Q: How does an antibody grip a site where short hydrophobic side chains sit among charged ones, spread over strands and loops? The target is dihydrolipoamide acyltransferase from Actinomycetes, possibly a single domain of it, and the binder is an antibody Fv.

Target: MSENVEAIRIPKTGVSVTEGAITEWLVSDGDTVEAGAPIYVLGTDKVENEIDAPVGGRIRVLVEADADEAHPVGTLIAEIIQG

Starting design: VH: EVQLVESGGGLVQPGGSLRLSCAASGFTFSKFLMNWVRQAPGKGLEWVGEIAIESFGGTTHYAESVKGRFTISRDDSKNSLYLQMNSLKTEDTAVYYCARDEDYEDGRIPPGYLLSPWGQGTTVTVSS VL: DIVMTQTPLSLSVTPGQPASISCKSSQSLLTGGGYSALNWVLQKPGQSPQRLIYEASNRDSGVPDRFSGSGSGTDFTLKISRVEAEDVGVYYCMQTILEITFGQGTKLEIK

Predicted complex (target, then binder):
């Protein structure tokens, strides 16, 4: 069985950004997502942006949405399993 | 294949203005944060500023030494990055590089700014 | 601002001998992903800077395996196991966790 696991992490959206919150998941754990489809809303420094899936596959959500809980940039928040 | 080409450098008097351009090719320019970095003659590298992607409002940040005098902009339809330099001082004399940063929408790339590749640079000389 | 301090500022090395460059940051560069946002950049004579190492220890594409990076948090090292003539230039450490700052540079020359 050949599976690729793609890590989804809090992105660095600017030089002064060291953390971000997941304000809302736009998909559910276990969903099949397509590349380019929005999967969550990122909140940084009073700004919210939708973040797209980089690849298609089944998403495994690892961190619950909470607008008041910021995570350091680089924190693993989900995986997309291909194959 | 990924290329960044700076242009617009030249000789200018103190207090003058100059606009630098950076033409990008070989990648999806609109998905990347972009930076300007400079190097004074015989000196080290100094970060000048950054511009975020348009979906994040195109926000800009600047080194203290240039804040209020320099403006970074981008035109994603032309794959181009710009640096407007006003009120130039002799200490702004440098080779100016553009450099590609993070694709913030691609969760596959580890965050931490990769700053690769760099352009070939364009020279700005500020003297009387 | 995060201050990056390189030592030494200059190296003169006999070909085939090792070289080691230290970089210390005034604050931790550790990300939430468990890696450090520390890069090494080489500027060869007459050329623009090119990345050698990212995330403290990962070699960029095409970088020979005689280059190795190590360290975590605030203390980092670039090693060249056997210096060759093509390695001459100025080496900078660069942090990207906040506003980008560079070390002073280390000039590597062949003796």
């Amino acid at each position: 069985m050949s599976e690729n696991v793609e890590a989804i992490r809090i992105p660095k959206t600017g030089v002064s950004v060291t953390e971000g919150a997941i304000t809302e998941w736009l998909v559910s754990d276990g969903d099949t997502v397509e590349a380019g489809a929005p999967i969550y809303v990122l909140g940084t420094d009073k700004v919210e942006n939708e973040i797209d899936a980089p690849v298609g596959g089944r998403i495994r959500v690892l961190v619950e949405a909470d607008a008041d809980e910021a995570h350091p940039v680089g924190t693993l928040i989900a995986e997309i399993i291909q194959g | 294949e990924v290329q960044l080409v700076e242009s617009g450098g030249g000789l200018v008097q103190p207090g003058g203005s100059l606009r630098l351009s950076c033409a990008a090719s070989g990648f999806t320019f609109s998905k990347f944060l972009m930076n300007w970095v400079r190097q004074a003659p015989g000196k080290g590298l100094e970060w000048v500023g950054e511009i975020a992607i348009e979906s994040f409002g195109g926000t800009t940040h600047y080194a203290e030494s240039v804040k209020g005098r320099f403006t970074i902009s981008r035109d994603d339809s032309k794959n181009s990055l710009y640096l407007q330099m006003n009120s130039l001082k002799t200490e702004d004399t440098a080779v100016y590089y553009c450099a590609r940063d993070e694709d913030y929408e691609d969760g596959r790339i580890p965050p931490g700014y990769l700053l690769s590749p760099w352009g070939q640079g364009t020279t700005v000389t500020v003297s009387s | 601002d995060i201050v990056m301090t390189q030592t030494p500022l200059s190296l003169s090395v006999t070909p085939g001998q090792p070289a080691s460059i230290s970089c210390k940051s005034s604050q931790s560069l550790l990300t939430g992903g468990g890696y450090s946002a520390l890069n090494w950049v080489l500027q060869k004579p007459g050329q623009s800077p090119q990345r050698l190492i990212y995330e403290a220890s990962n070699r960029d594409s095409g970088v020979p395996d005689r280059f190795s990076g190590s360290g975590s948090g605030t203390d980092f090292t670039l090693k060249i196991s056997r210096v060759e003539a093509e390695d001459v230039g100025v080496y900078y450490c660069m942090q990207t966790i906040l506003e980008i700052t560079f070390g002073q540079g280390t000039k590597l020359e062949i003796k």

A: It has to cover nonpolar surface while giving partners to the polar groups it buries. Every structure and binding outcome here is a computed prediction, untested by experiment. Numbering runs sequentially along each chain, and binder residues are marked VH or VL. Each variant is built on and compared with the baseline, the best design so far.

Q: VH Ser55, in CDR-H2, only brushes target Asn49. What does proline in its place do?

A: Predicted binding is about the same, so the baseline stands. Proline is just as marginal against Asn49, which suggests the serine hydroxyl contributes little.

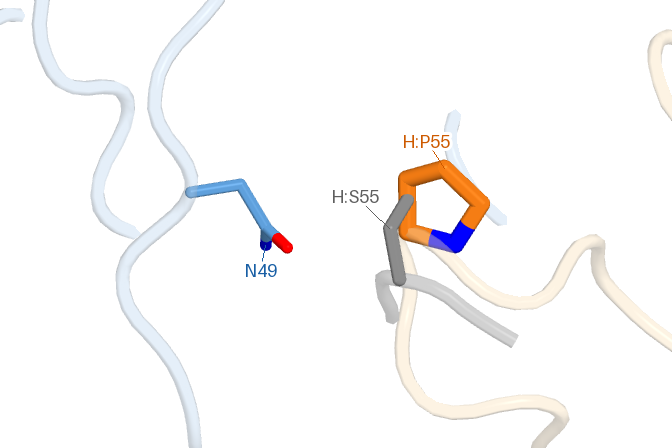
Proline in place of VH Ser55 near target Asn49, with the old side chain gray, the new one orange and the target blue. These views use one predicted model apiece and draw its polar contacts as dashes; the text counts only contacts that most of the models share.

Q: What about leucine in place of VH Arg108, a CDR-H3 residue that lies against target Glu6 in a salt bridge?

A: No real change in binding is expected, and arginine stays. Leucine hardly reaches Glu6, and VH Tyr104 loses its packing against target Pro11. The salt bridge appears dispensable, perhaps because water competes for both charges.

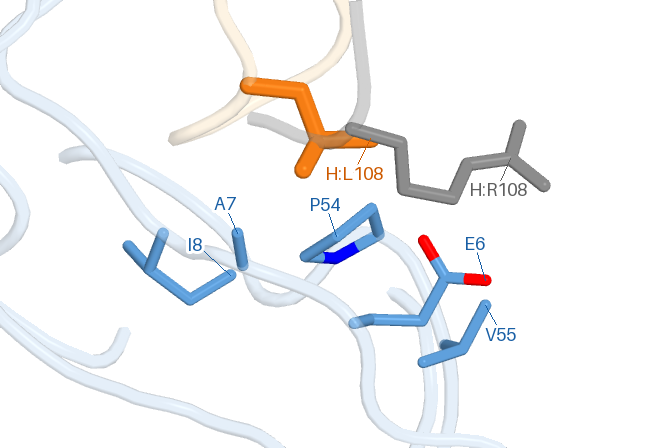
Leucine in place of VH Arg108, with target Glu6, Ile8 and Pro54.

Q: One variant has phenylalanine in place of VH Leu33, serine in place of VH Arg108, aspartate in place of VH Tyr113 and arginine in place of VL Ile97. What is at stake?

A: Leu33 grazes target Thr13 and Gly14, and Arg108 pairs with target Glu6. Tyr113 covers target Lys12, Gly14 and Val15 and hydrogen-bonds to the Val15 backbone, while Ile97 bonds through its backbone to that lysine. The variant is expected to be a weaker binder and is dropped. It has no reliable modelled pose, so blaming the lost tyrosine ring is only a guess.

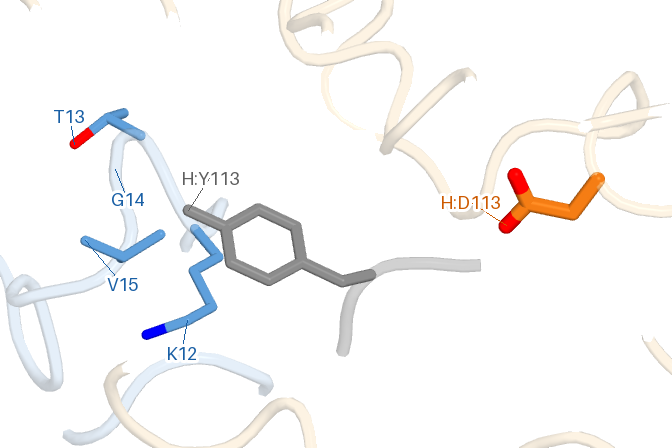
Aspartate in place of VH Tyr113, overlaid on the baseline pose beside target Lys12 to Val15.

Q: Suppose phenylalanine goes in place of VH Ser55, near target Asn49, and alanine in place of VH Phe56, which rests on target Thr13 and Asn49?

A: A weaker binder is expected, and neither mutation is kept. How it would sit is uncertain. Possibly a ring at VH 55 cannot substitute for the one removed next door.

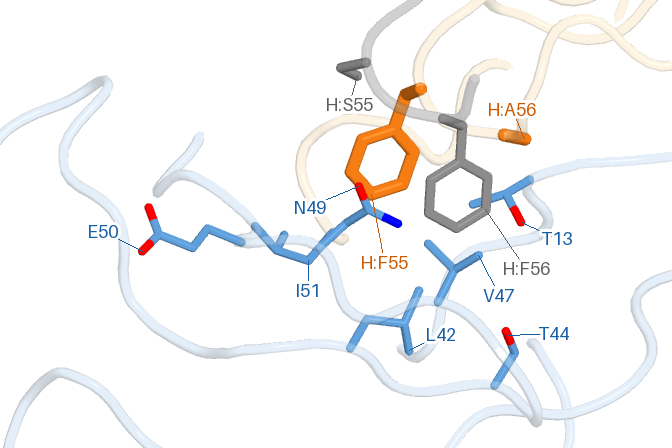
Phenylalanine in place of VH Ser55 and alanine in place of VH Phe56, with target Thr13, Asn49 and Ile51.

Q: And asparagine in place of both VH Ser55 and VH Pro111, serine in place of VH Tyr113, and tyrosine in place of VL Gly32?

A: Ser55 skims target Asn49, and Tyr113 lies along the target's Val15 loop. Pro111 sits against target Val73 and Gly74, and Gly32 bonds backbone to backbone with that valine. This combination is expected to be a weaker binder, so the baseline holds. No dependable pose emerges, and with several contacting residues replaced together, the cause stays open.

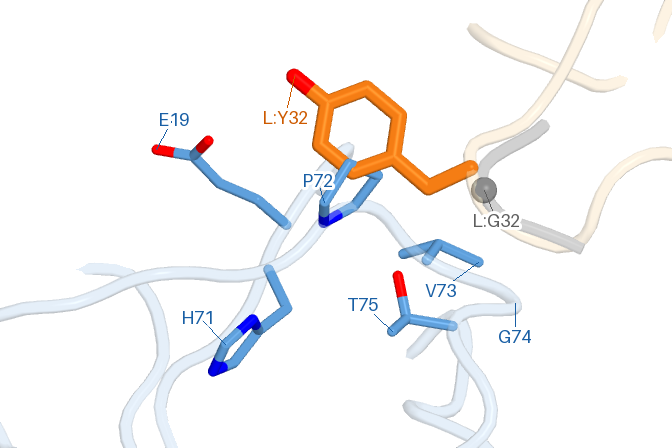
Tyrosine in place of VL Gly32, overlaid on the baseline pose near target Pro72, Val73 and Gly74.

Q: In CDR-L3, VL Leu98 leans on target Thr18. How does lysine fare in its place?

A: It is expected to make a stronger binder, which becomes the baseline. Lysine still lies against Thr18, so the contacts don't explain the gain. Its long stem may preserve packing while its charged tip suits the surrounding water.

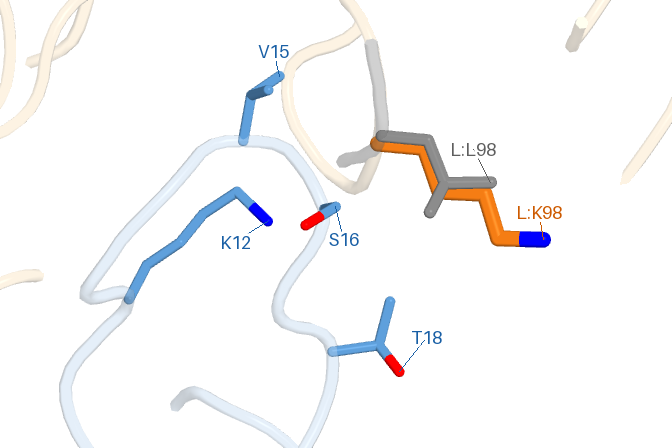
Lysine in place of VL Leu98, with target Lys12, Val15, Ser16 and Thr18.

Q: What about tyrosine in place of VH Ser55, alanine in place of VH Gly107, phenylalanine in place of VL Thr31 and tyrosine in place of VL Ile97?

A: Three start with only glancing contact: Ser55 with target Asn49, Gly107 with target Ala7 and Arg9, and Thr31 with target Val73. Ile97 has its backbone bond to target Lys12. A stronger binder is expected, and all four mutations carry forward.

VH Tyr55 hydrogen-bonds to the backbone of target Glu50, while VH Ala107 stays peripheral. VL Phe31 covers target Lys12, Thr18 and Val73, and VL Tyr97 keeps the backbone bond while reaching Thr18. The rings plausibly fill unused space, outweighing two losses: the backbone bond from VL Gly33 to target Gly74, and the packing of VL Glu99 against target Val15.

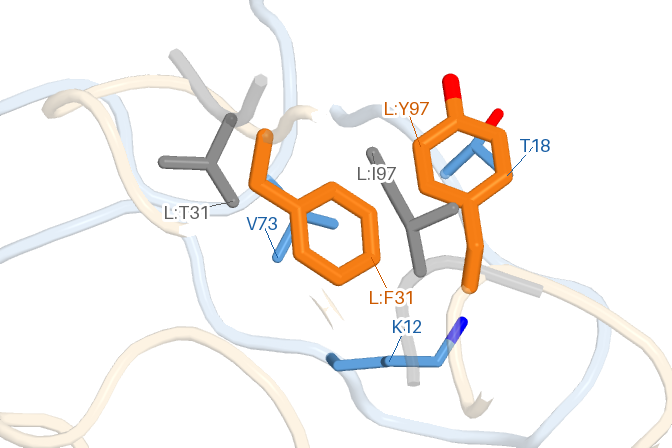
Tyrosine in place of VL Ile97 and phenylalanine in place of VL Thr31, with target Lys12, Thr18 and Val73.

Q: VH Leu33 skirts target Thr13 and Gly14, and VH Arg108 now touches target Pro54 besides pairing with Glu6. What of tyrosine in place of Leu33 with threonine in place of Arg108?

A: Expected binding stays level, and the baseline is unchanged. Tyrosine rests on target Thr13 and bonds to its backbone, while threonine scarcely meets Glu6. VH Phe56 gains contact with target Ile51, and VH Tyr113 with target Lys12. The gains and losses may cancel, or each may be small.

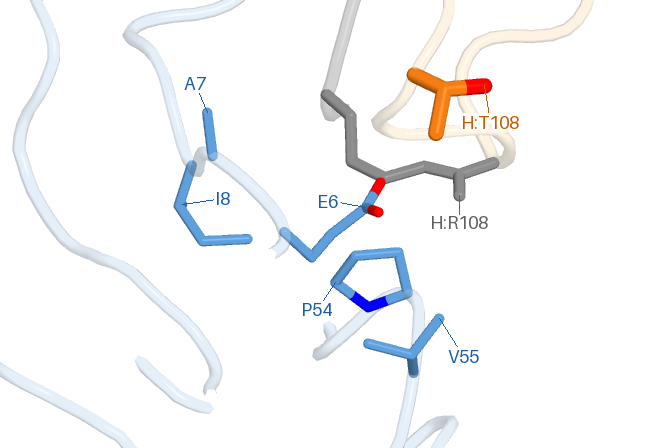
Threonine in place of VH Arg108, with target Glu6, Ala7 and Pro54.

Q: In CDR-L1, VL Gly32 bonds to the backbone of target Val73, and VL Gly33 lightly touches target Arg9 and Gly74. What happens with asparagine in place of Gly32 and histidine in place of Gly33?

A: That variant is expected to be a weaker binder, so both glycines stay. Asparagine meets target Pro72 and hydrogen-bonds to Thr75, but the Val73 bond disappears, and histidine adds little. Glycine may permit a loop shape that brings the backbones together.

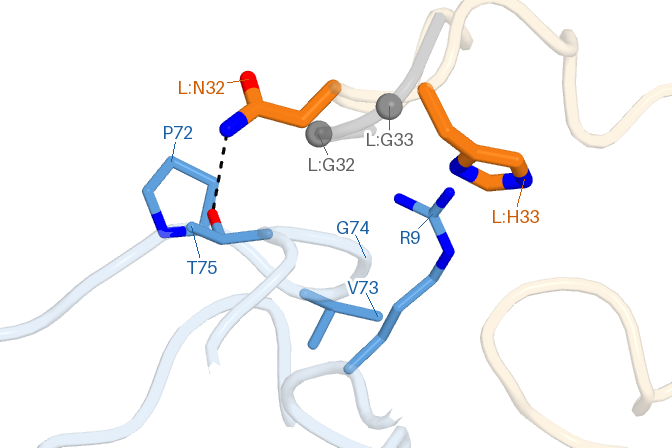
Asparagine in place of VL Gly32 and histidine in place of VL Gly33, with target Arg9 and Pro72 to Thr75.

Q: Consider histidine in place of VH Tyr55, which bonds to the target Glu50 backbone, and threonine in place of VH Pro110, which grazes target Arg9, Ile10, Val73 and Gly74. How does that compare?

A: It is expected to be a stronger binder and takes over as the baseline. Histidine keeps the Glu50 bond and adds one from its own backbone to target Asn49. Threonine makes no lasting contact, but VH Tyr104 now bonds to the target Asp52 backbone, and VH Arg108 pairs backbones with target Arg9 and lies against Ile51. Removing proline may let CDR-H3 settle differently, though neither mutation is isolated.

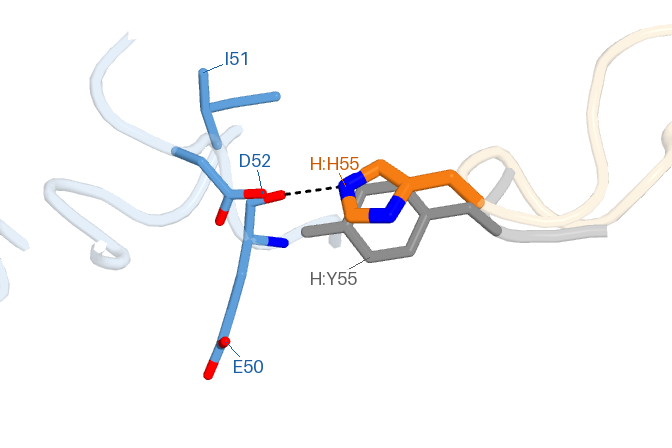
Histidine in place of VH Tyr55, with target Glu50, Ile51 and Asp52.

Q: VH Glu50 touches target Val15 and bonds to its backbone. What about aspartate in its place, plus leucine in place of VH Tyr104, the partner of target Asp52?

A: The expectation is a weaker binder, and the pair is set aside. Aspartate still touches Val15 but loses the bond, probably through shorter reach. Leucine has no hydroxyl for Asp52 and merely brushes target Lys12. VH Arg108 also lets go of target Arg9, Ile51 and Asp52. Either mutation could be responsible.

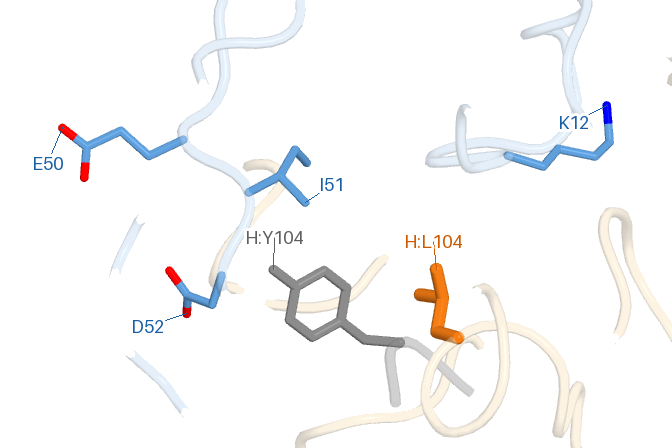
Leucine in place of VH Tyr104, with target Lys12, Ile51 and Asp52.

Q: In the baseline, VH Arg108 bonds to the backbones of target Arg9 and Asp52 and rests on Ile51 and Pro54. What if histidine takes its place?

A: A comparable binder is expected, so arginine remains. Histidine retains the Arg9 bond and the Pro54 contact. The other two seem expendable here, as does the packing of VH Ile109 against Pro54, which also goes.

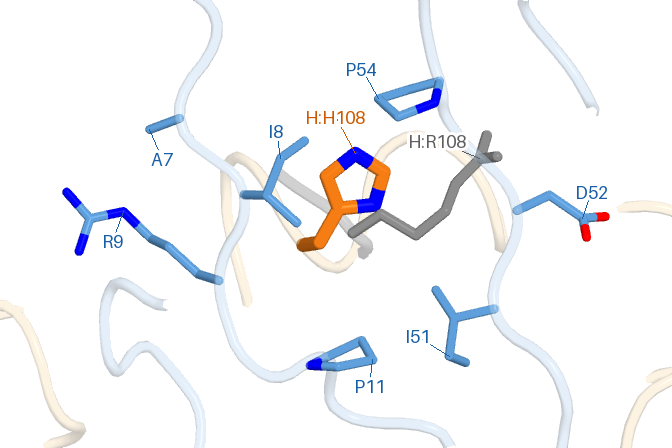
Histidine in place of VH Arg108, with target Arg9, Ile51, Asp52 and Pro54.

Q: How about valine in place of VH Tyr104, bonded to target Asp52, and tyrosine in place of VL Lys98, which lies on target Thr18?

A: Together they are expected to give a weaker binder, and neither is kept. Valine only skims target Lys12 and Thr13, and the new tyrosine sits on target Ser16. VH Arg108 again loses target Arg9, Ile51 and Asp52, while VH Glu105 comes close to the like-charged Asp52. Since both variants lacking Tyr104 disturb Arg108, that tyrosine probably helps organize CDR-H3.

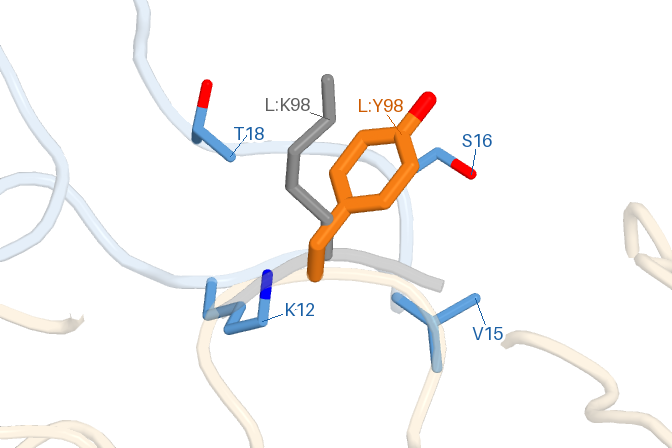
Tyrosine in place of VL Lys98, with target Ser16 and Thr18.

Q: VL Tyr97 covers target Thr18 and bonds through its backbone to target Lys12. What does glutamine in its place do?

A: It is expected to yield a weaker binder, so tyrosine stays. The backbone bond survives, but the Thr18 packing goes, and VL Glu99 slips off target Ser16. This single mutation suggests that the ring itself matters.

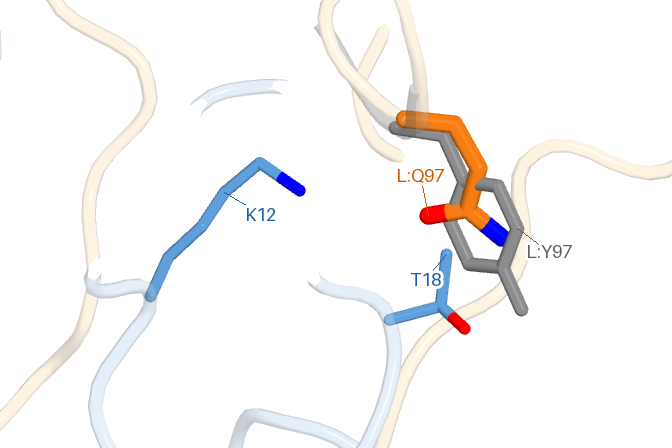
Glutamine in place of VL Tyr97, with target Lys12 and Thr18.

Q: What follows from tyrosine in place of VH His55, leucine in place of VH Phe56, and asparagine in place of both VH Arg108 and VL Phe31?

A: His55 bonds to target Asn49 and Glu50, and Phe56 rests on target Thr13. Arg108 spans target Arg9, Ile51, Asp52 and Pro54, and Phe31 covers target Lys12 and Val73. The variant is expected to be a far weaker binder and is discarded.

VH Tyr55 keeps the Glu50 bond but only packs against Asn49, and VH Leu56 touches Thr13 and Asn49. VH Asn108 bonds to target Glu6 and lies against it and Pro54, abandoning the other partners. VL Asn31 retains only Val73. VH Tyr104 and Ile109 lose Asp52 and Pro54 respectively. Several losses, especially backbone bonds, probably add up.

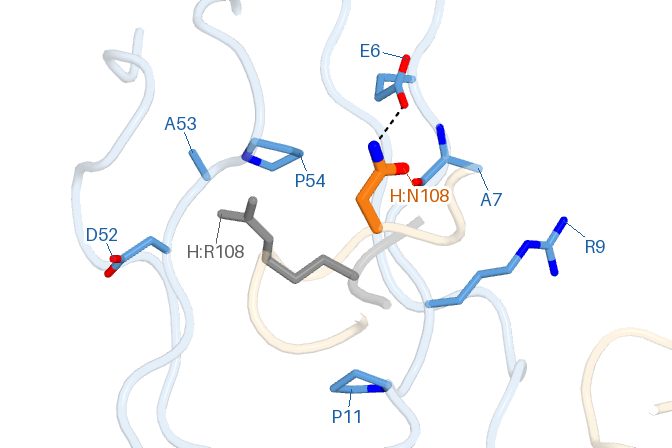
Asparagine in place of VH Arg108, with target Glu6, Arg9, Asp52 and Pro54.

Q: And tryptophan in place of VH Ala107, which hardly reaches target Arg9 and Pro11?

A: Binding is expected to be much the same, and alanine stays. Tryptophan spreads over target Glu6, Pro54 and Val55, and VH Phe56 gains target Ile51. However, VH Ile109 loses Pro54 and VH Pro111 loses Arg9, so the ring may simply trade one set of contacts for another.

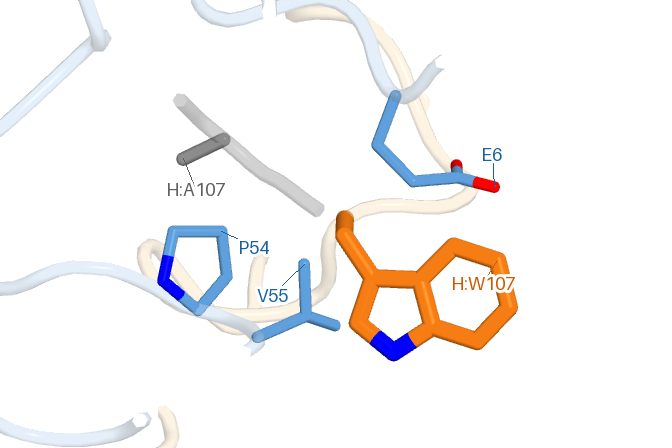
Tryptophan in place of VH Ala107, with the baseline overlaid on the new pose beside target Glu6, Pro54 and Val55.

Q: Which design is best overall?

A: The one with VH His55, Ala107 and Thr110 and VL Phe31, Tyr97 and Lys98. It is expected to be a far stronger binder than the start, with moderate confidence in its modelled interface.

Final design: VH: EVQLVESGGGLVQPGGSLRLSCAASGFTFSKFLMNWVRQAPGKGLEWVGEIAIEHFGGTTHYAESVKGRFTISRDDSKNSLYLQMNSLKTEDTAVYYCARDEDYEDARITPGYLLSPWGQGTTVTVSS VL: DIVMTQTPLSLSVTPGQPASISCKSSQSLLFGGGYSALNWVLQKPGQSPQRLIYEASNRDSGVPDRFSGSGSGTDFTLKISRVEAEDVGVYYCMQTYKEITFGQGTKLEIK

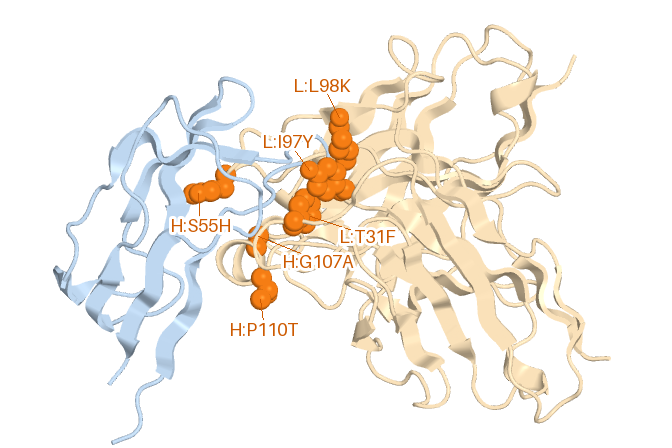
The whole final complex, with the target pale blue, the binder pale orange and side chains that differ from the start as orange spheres.

Q: So what does this target want from a binder?

A: The predictions favor hydrogen bonds to its backbone, flanked by aromatic packing. That means glutamate at VH 50 for target Val15, histidine at VH 55 for target Glu50, and tyrosine at VH 104 for target Asp52. They favor rings at VL 31 and 97 over target Lys12, Thr18 and Val73, with lysine alongside at VL 98. VH Phe56 covers target Thr13, while VH Trp47, VH His61 and VL Ile100 surround target Val15.

Only the preferences at VL 97 and 98 rest on single mutations. VH 108 tolerates several side chains, and extra bulk at VH 107 brings no predicted gain. The combined variants argue against shortening VH Glu50, replacing the glycines at VL 32 and 33, or stripping the rings from VH 56, 104 and 113.